# Minibinder variants against a DNA-binding response regulator

The target is a DNA-binding response regulator from Enterobacteriaceae.

Target sequence: MTKHDAIRISQLHQIFPEVQLTERQKDIAVMYVIGCTVEEIASEKGITTDGVMYHLNLVKRAVGSATLVGVRTTAFLRMMAILLTRES

Starting binder sequence: MRSIAERKIEAALRFFRRLRREGKSLEEIADYFTDPRSGLMPFLFIIAYAYLGGDDPEERREAVRVMLRLYRRYARAAR

Folding the sequences together gives this model.
């Protein structure tokens, strides 16, 4: 297996390994981190923007961040760590 | 139908591939991913490199250096 195959879209949930987070919440978190707006997430998931914010606030608390922007910076660091650990 | 997240990732991969073919360095490519007019996020640079980067150890060290620079900029903006 090549190093390129180790990081796929489906593996992006590993950025948020917290056991208290549902698969739906991990989906929403990944969408947020890659740059989807709250409205885009709400539309795609068939929920309100308040519903998206509710889930993102739970993600924020789960990762220990005081801000939603901190969710994005945390995800950045975790992805770098994943890339570094896939070294042969 | 592809999700909006998948569409954003695919666009980033196409853009990264094009810039590599034009001879851009990883640092130059990362600058495009931070340009607000691009509509891209710095996180997408990491994904694009993971999918399209080679196995050259020197390039990988440069990629890590570039990613750390992007992180410092991103973390500063988050404060």
């Amino acid at each position: 297996m090549t190093k390129h195959d180790a990081i796929r879209i489906s593996q992006l949930h590993q950025i948020f390994p917290e056991v208290q987070l549902t698969e739906r919440q991990k989906d929403i978190a990944v969408m947020y981190v890659i740059g989807c707006t709250v409205e885009e997430i709400a539309s795609e998931k068939g929920i309100t923007t308040d519903g998206v914010m509710y889930h993102l606030n739970l993600v924020k608390r789960a990762v220990g961040s005081a801000t939603l922007v901190g969710v994005r910076t945390t995800a950045f660091l975790r992805m770098m760590a994943i890339l570094l650990t896939r070294e042969s | 139908m592809r999700s909006i997240a998948e569409r954003k990732i695919e666009a980033a991969l196409r853009f990264f591939r094009r810039l590599r073919r034009e001879g851009k360095s990883l640092e130059e490519i990362a600058d495009y991913f931070t340009d607000p007019r691009s509509g891209l996020m710095p996180f997408l640079f990491i994904i694009a490199y993971a999918y399209l980067g080679g196995d050259d150890p020197e390039e990988r060290r440069e990629a890590v250096r570039v990613m750390l620079r992007l992180y410092r900029r991103y973390a500063r903006a988050a404060r």

All structures and binding outcomes here are computed, not measured.

## Helices 3 and 4 and a nearby loop

Binder Tyr74, in helix 4, rests against target Arg72 and Phe76. Is the Tyr74→Leu candidate a stronger or weaker binder than the starting design?

Prediction: Stronger, and it becomes the running best. Leu74 keeps target Phe76 but leaves Arg72, and binder Ala50 gains target Leu83. A smaller hydrophobic side chain may let the helices settle better.

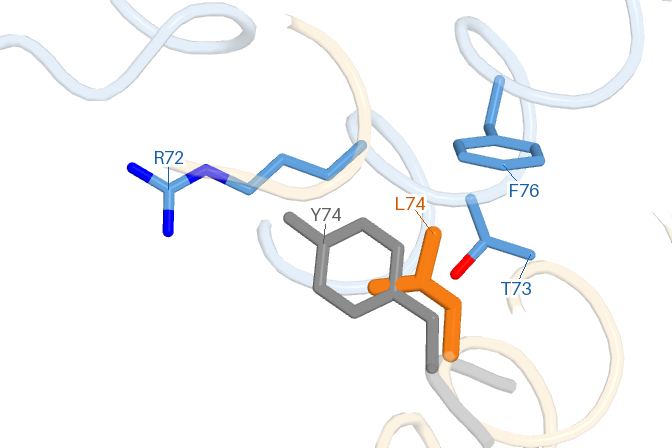
Tyr74→Leu (old side chain gray, new orange) with target Arg72, Thr73 and Phe76 (blue). Each close-up shows one of several predicted models, with close polar atoms joined by dashes; some don't hold up in repeat predictions, and the text doesn't count them.

Binder loop residue Met41 contacts target Ile34, Gly35 and Arg72, while Tyr51 in helix 3 meets target Lys3 and Ile7. What happens to affinity with Met41→Gly/Tyr51→Arg?

Prediction: Computed affinity rises, and both replacements carry forward. Gly41 has no lasting contact, Arg51 keeps target Ile7, and binder Ile46 gains target Met80. A more flexible loop may help, but neither replacement is tested alone.

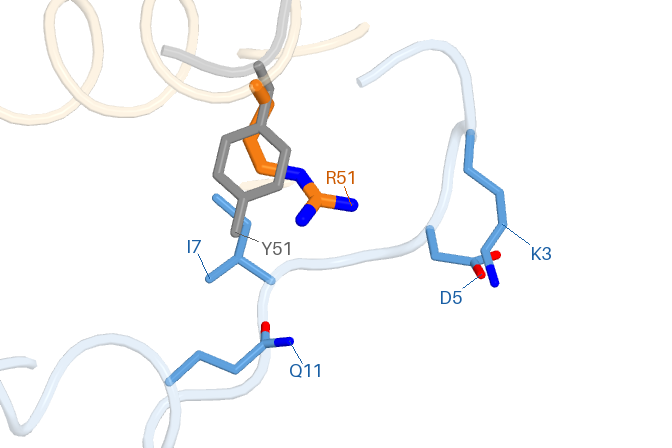
Tyr51→Arg with target Lys3, Asp5, Ile7 and Gln11.

Binder Leu13 in helix 1 has no stable contact, Arg51 meets target Ile7, and Met67 in helix 4 lies against target Phe76 and Met80. How would you characterise the outcome of Leu13→Ile/Arg51→Ser/Met67→Trp?

Prediction: Unchanged binding, so the running best stays. Trp67 adds target Leu83 and Leu84, while Ile13 and Ser51 only graze target Ile7. Gains and losses may cancel.

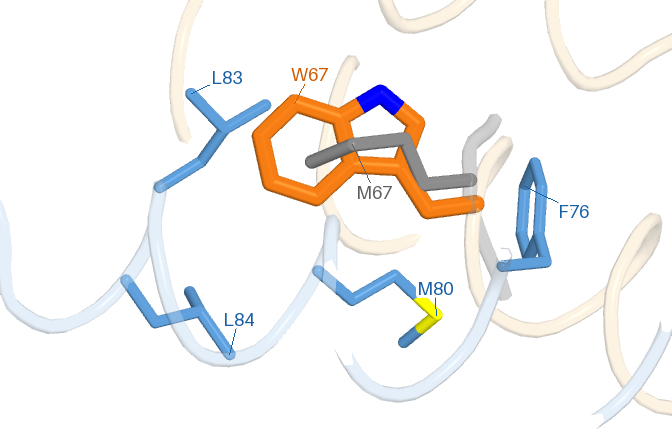
Met67→Trp with target Phe76, Met80, Leu83 and Leu84.

## The patches around target Ile34 and Phe76

Binder Ile9 in helix 1 touches target Ile7 and Ile34, and Pro42 at the start of helix 3 brushes target Phe76. Would Ile9→Arg/Pro42→Val bind less well than the running best?

Prediction: Yes, less well. Arg9 hydrogen-bonds to the backbone of target Ile7 and trades target Ile34 for target Ile9, while Val42 leans on target Phe76. The cost may come from placing a charge among isoleucines, from losing the proline, or both.

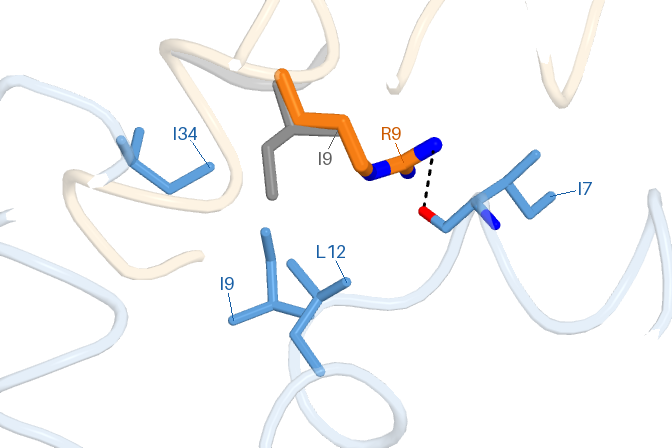
Binder Ile9→Arg with target Ile7, Ile9, Leu12 and Ile34.

Binder Phe43 in helix 3 fills a pocket of target Ile15, Val33, Ile34, Ala75, Phe76 and Met79, and binder Ile9 spans target Ile7 and Ile34. Is Ile9→Val/Phe43→Val stronger or weaker than the running best?

Prediction: Neither, about on par. Val9 keeps only target Ile7, and Val43 only target Val33 and Met79. Filling this pocket appears unnecessary.

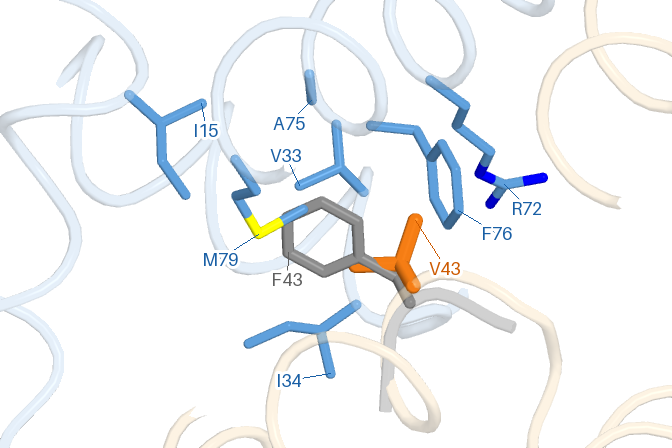
Phe43→Val with target residues including Val33, Ile34, Phe76 and Met79.

Binder Leu52 in helix 3 has no persistent partner, while Met67 contacts target Phe76 and Met80. What happens to affinity with Leu52→Lys/Met67→Val?

Prediction: Modelled affinity falls. Lys52 forms a salt bridge with target Asp5 and Val67 keeps the methionine's partners, so the contacts do not explain the drop. Valine's poor helix propensity might contribute.

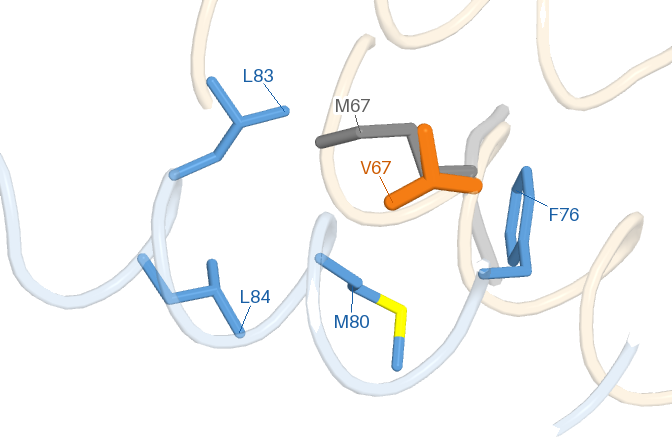
Met67→Val with target Phe76, Met80, Leu83 and Leu84.

In binder helix 1, Ala5 lightly touches target Ile9, Met31, Ile34 and Cys36, Glu6 skims target Ile7, Arg8 and Ile9, and Lys8 meets target Cys36. How would you characterise the outcome of Ala5→Leu/Glu6→Lys/Lys8→Met?

Prediction: Greatly impaired binding. Leu5 and Met8 both reach target Ile34, which binder Ile9 loses, and Lys6 holds no contact. Crowding may shift the helix, and a positive charge near target Arg8 may add to the cost.

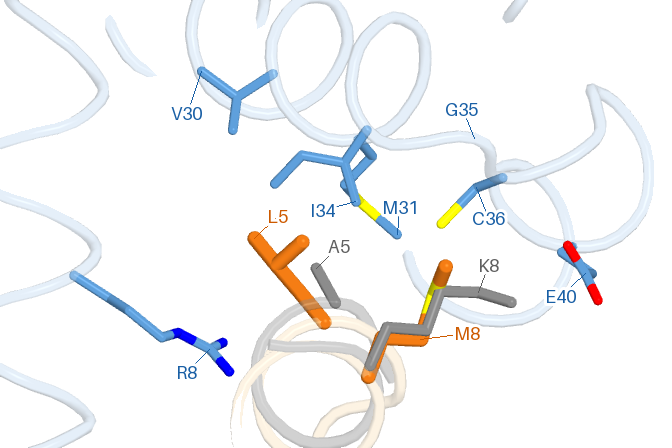
Ala5→Leu/Lys8→Met with target residues including Ile34, Gly35, Cys36 and Glu40.

Binder Ala5 and Glu6 make only those glancing contacts, both near target Ile9. Would Ala5→Ile/Glu6→Leu bind less well than the running best?

Prediction: Yes, it is expected to bind less well. Ile5 presses against target Ile9, Val30, Met31 and Ile34, Leu6 meets target Ile9, and binder Ile9 again loses target Ile34. Bulk at position 5 or removal of Glu6 could explain both this candidate and the previous one.

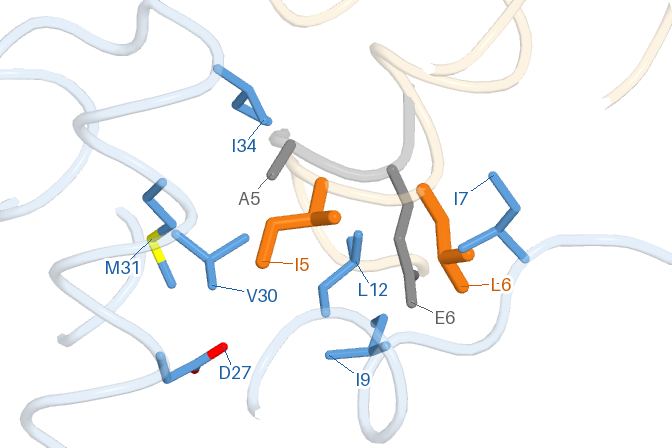
Ala5→Ile/Glu6→Leu with target residues including Ile9, Val30, Met31 and Ile34.

## The binder's tail and the central pocket

Arg79, the binder's last residue, has no regular contact with the target. Is Arg79→Gln stronger or weaker than the running best?

Prediction: Neither, about level with it. Gln79 is equally detached, which probably explains the result, although binder Arg60 gains a salt bridge to target Glu87.

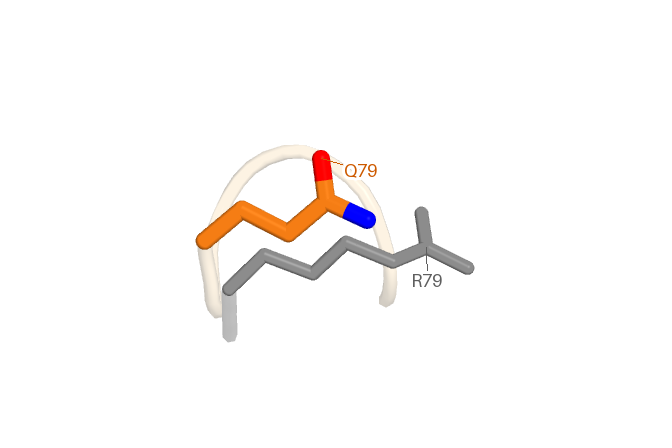
Arg79→Gln, with no target residue near enough to draw.

Binder Phe43 occupies the pocket by target Val33 and Phe76, Arg51 meets target Ile7, and Val64 in helix 4 grazes target Leu84. What happens to affinity with Phe43→Asn/Arg51→Tyr/Val64→Ala?

Prediction: Computed affinity rises, making this the running best. Asn43 hydrogen-bonds to the backbone of target Val33 and Arg72 while still touching Phe76 and Met79. The restored Tyr51 keeps target Ile7 and hydrogen-bonds to target Gln11, and Ala64 remains marginal. A short amide may suit the pocket's backbone groups, but the three replacements share the credit.

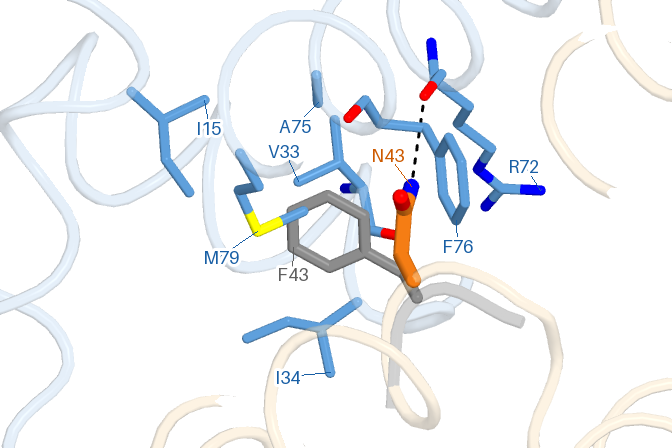
Phe43→Asn with target residues including Val33, Arg72, Phe76 and Met79.

Binder Asn43 makes those backbone bonds, and one turn along, Ile46 contacts target Phe76, Met79, Met80 and Leu83. How would you characterise the outcome of Asn43→Gln/Ile46→Val?

Prediction: Impaired binding. Gln43 stays in the pocket without the hydrogen bonds, and Val46 no longer reaches target Met80 or Leu83. The longer amide may fit poorly, or the shorter valine may cover too little hydrophobic surface.

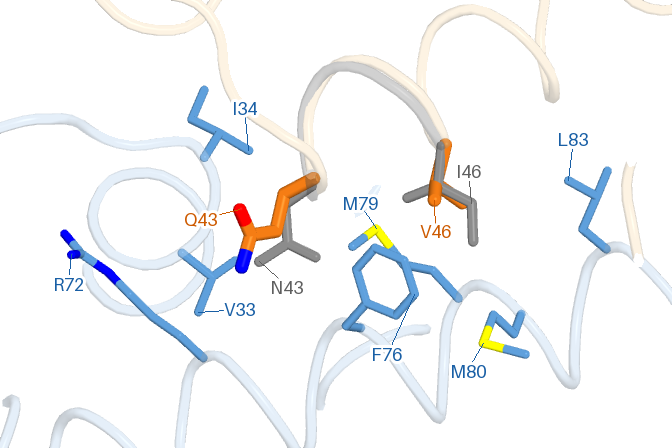
Asn43→Gln/Ile46→Val with target residues including Val33, Phe76, Met80 and Leu83.

Binder Asn43 links to the backbone of target Val33 and Arg72. Would Asn43→Tyr alone bind less well than the running best?

Prediction: No, about as well, and Asn43 stays. Tyr43 lies against target Val33, Arg72 and Phe76 without those hydrogen bonds, suggesting that ring packing can stand in for them.

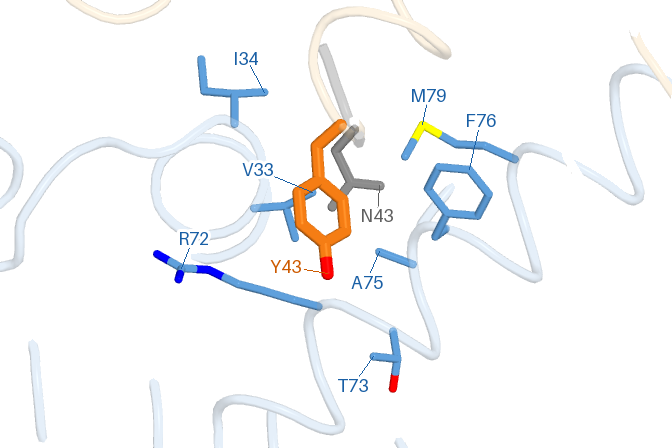
Asn43→Tyr with target residues including Val33, Arg72 and Phe76.

Beside binder Asn43 and its backbone bonds, Leu44 covers target Ile34. Is Asn43→Trp/Leu44→Lys stronger or weaker than the running best?

Prediction: Weaker. Trp43 fills the pocket and bonds to the backbone of target Arg72, but Lys44 scarcely reaches target Ile34. Since tyrosine is tolerated at 43, losing the hydrophobic leucine is a plausible cause, though tryptophan may also be too large.

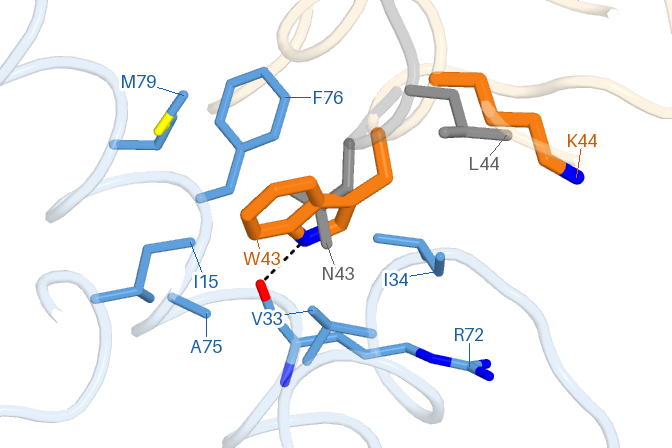
Asn43→Trp/Leu44→Lys with target residues including Val33, Ile34, Arg72 and Phe76.

Binder Ile47 in helix 3 sits against target Met79. What happens to affinity with Ile47→Leu?

Prediction: Modelled affinity holds steady. Leu47 keeps target Met79 and adds Leu12, while binder Tyr51 loses its bond to target Gln11. Either hydrophobic isomer seems to fit.

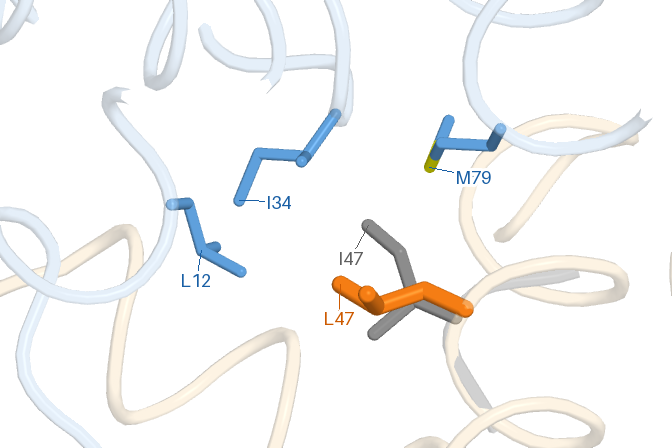
Ile47→Leu with target Leu12, Ile34 and Met79.

## The rim and the helix ends

Binder Ala78, at the end of helix 4, brushes target Val69 and Thr73. How would you characterise the outcome of Ala78→Pro?

Prediction: Unchanged binding. Pro78 gives up those faint contacts, and so near the terminus it probably has little helix to disrupt.

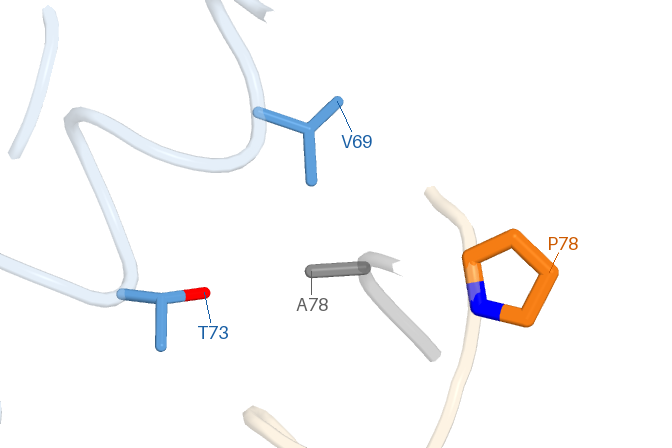
Ala78→Pro with target Val69 and Thr73.

Binder Lys8 touches target Ile34 and Cys36 and forms a salt bridge with target Glu40, while Tyr51 engages target Ile7 and Gln11. Would Lys8→Arg/Tyr51→Ala bind less well than the running best?

Prediction: No, about as well. Binder Arg8 preserves the salt bridge, Ala51 loses the bond to target Gln11, and binder Arg17 pairs with target Asp5. The tyrosine seems dispensable, or the new pairing compensates.

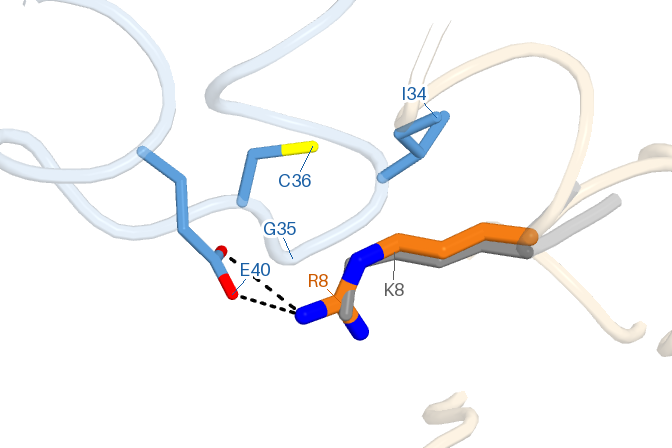
Lys8→Arg with target Ile34, Gly35, Cys36 and Glu40.

Binder Arg60 in helix 4 just reaches target Ser88. Is Arg60→Lys stronger or weaker than the running best?

Prediction: Neither, about on par. Lys60 keeps the same charge and slight contact, which likely explains the tie.

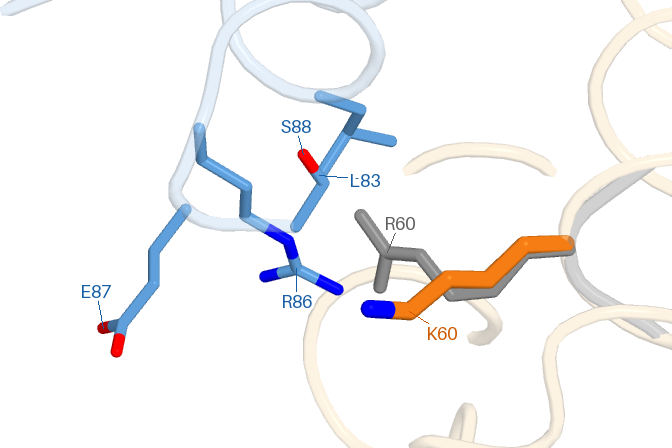
Arg60→Lys with target Leu83, Arg86, Glu87 and Ser88.

Binder Pro42 now rests on target Phe76. What happens to affinity with Pro42→Met?

Prediction: Computed affinity falls. Met42 still touches target Phe76, and binder Tyr51 loses its bond to target Gln11, a loss other candidates tolerate. Proline's rigidity at the start of helix 3 may be what matters, which also fits the earlier Val42 candidate.

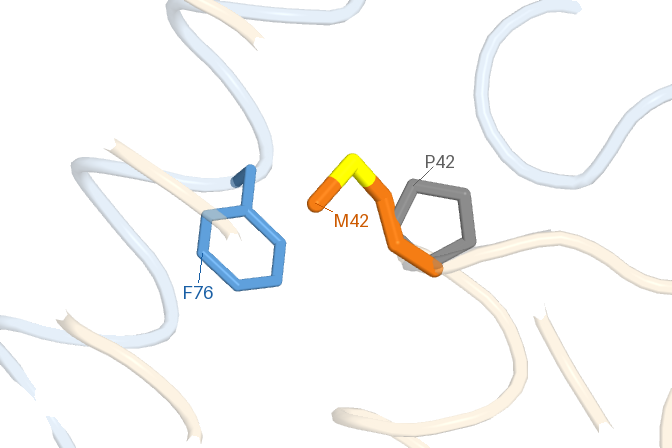
Pro42→Met with target Phe76.

## The whole interface

The overall best design carries Met41→Gly/Phe43→Asn/Val64→Ala/Tyr74→Leu. Its interface is modelled with confidence, and it is predicted to bind far better than the start.

Final binder sequence: MRSIAERKIEAALRFFRRLRREGKSLEEIADYFTDPRSGLGPNLFIIAYAYLGGDDPEERREAARVMLRLYRRLARAAR

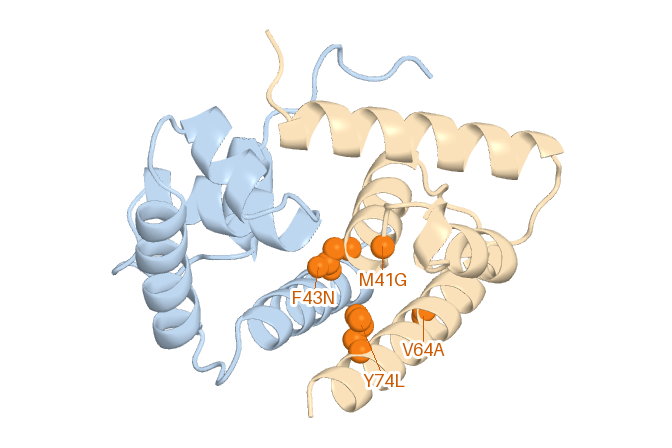
The final complex, with the target pale blue, the binder pale orange and side chains that differ from the start as orange spheres.

The predictions favor hydrophobic cover for the target helix bearing Phe76, Met79, Met80 and Leu83, supplied by binder Ile46, Ile47, Met67, Leu68, Leu70, Tyr71 and Leu74. Leucine outperforms tyrosine at 74 and matches isoleucine at 47. At the start of binder helix 3 they favor Pro42, asparagine or tyrosine at 43, and probably a hydrophobic Leu44 against target Ile34.

In binder helix 1, the favored pattern is a small Ala5, an acidic Glu6, a positive residue at 8 facing target Glu40, and a hydrophobic residue at 9. Binder positions 51, 60, 78 and 79 appear tolerant.

The predictions disfavor replacing Pro42. On the evidence of combined replacements only, they also argue against bulk at 5 with loss of Glu6, positive charge at 9, 44 or 52, and valine at 46 or 67. Extra contacts alone are no assurance of better predicted binding.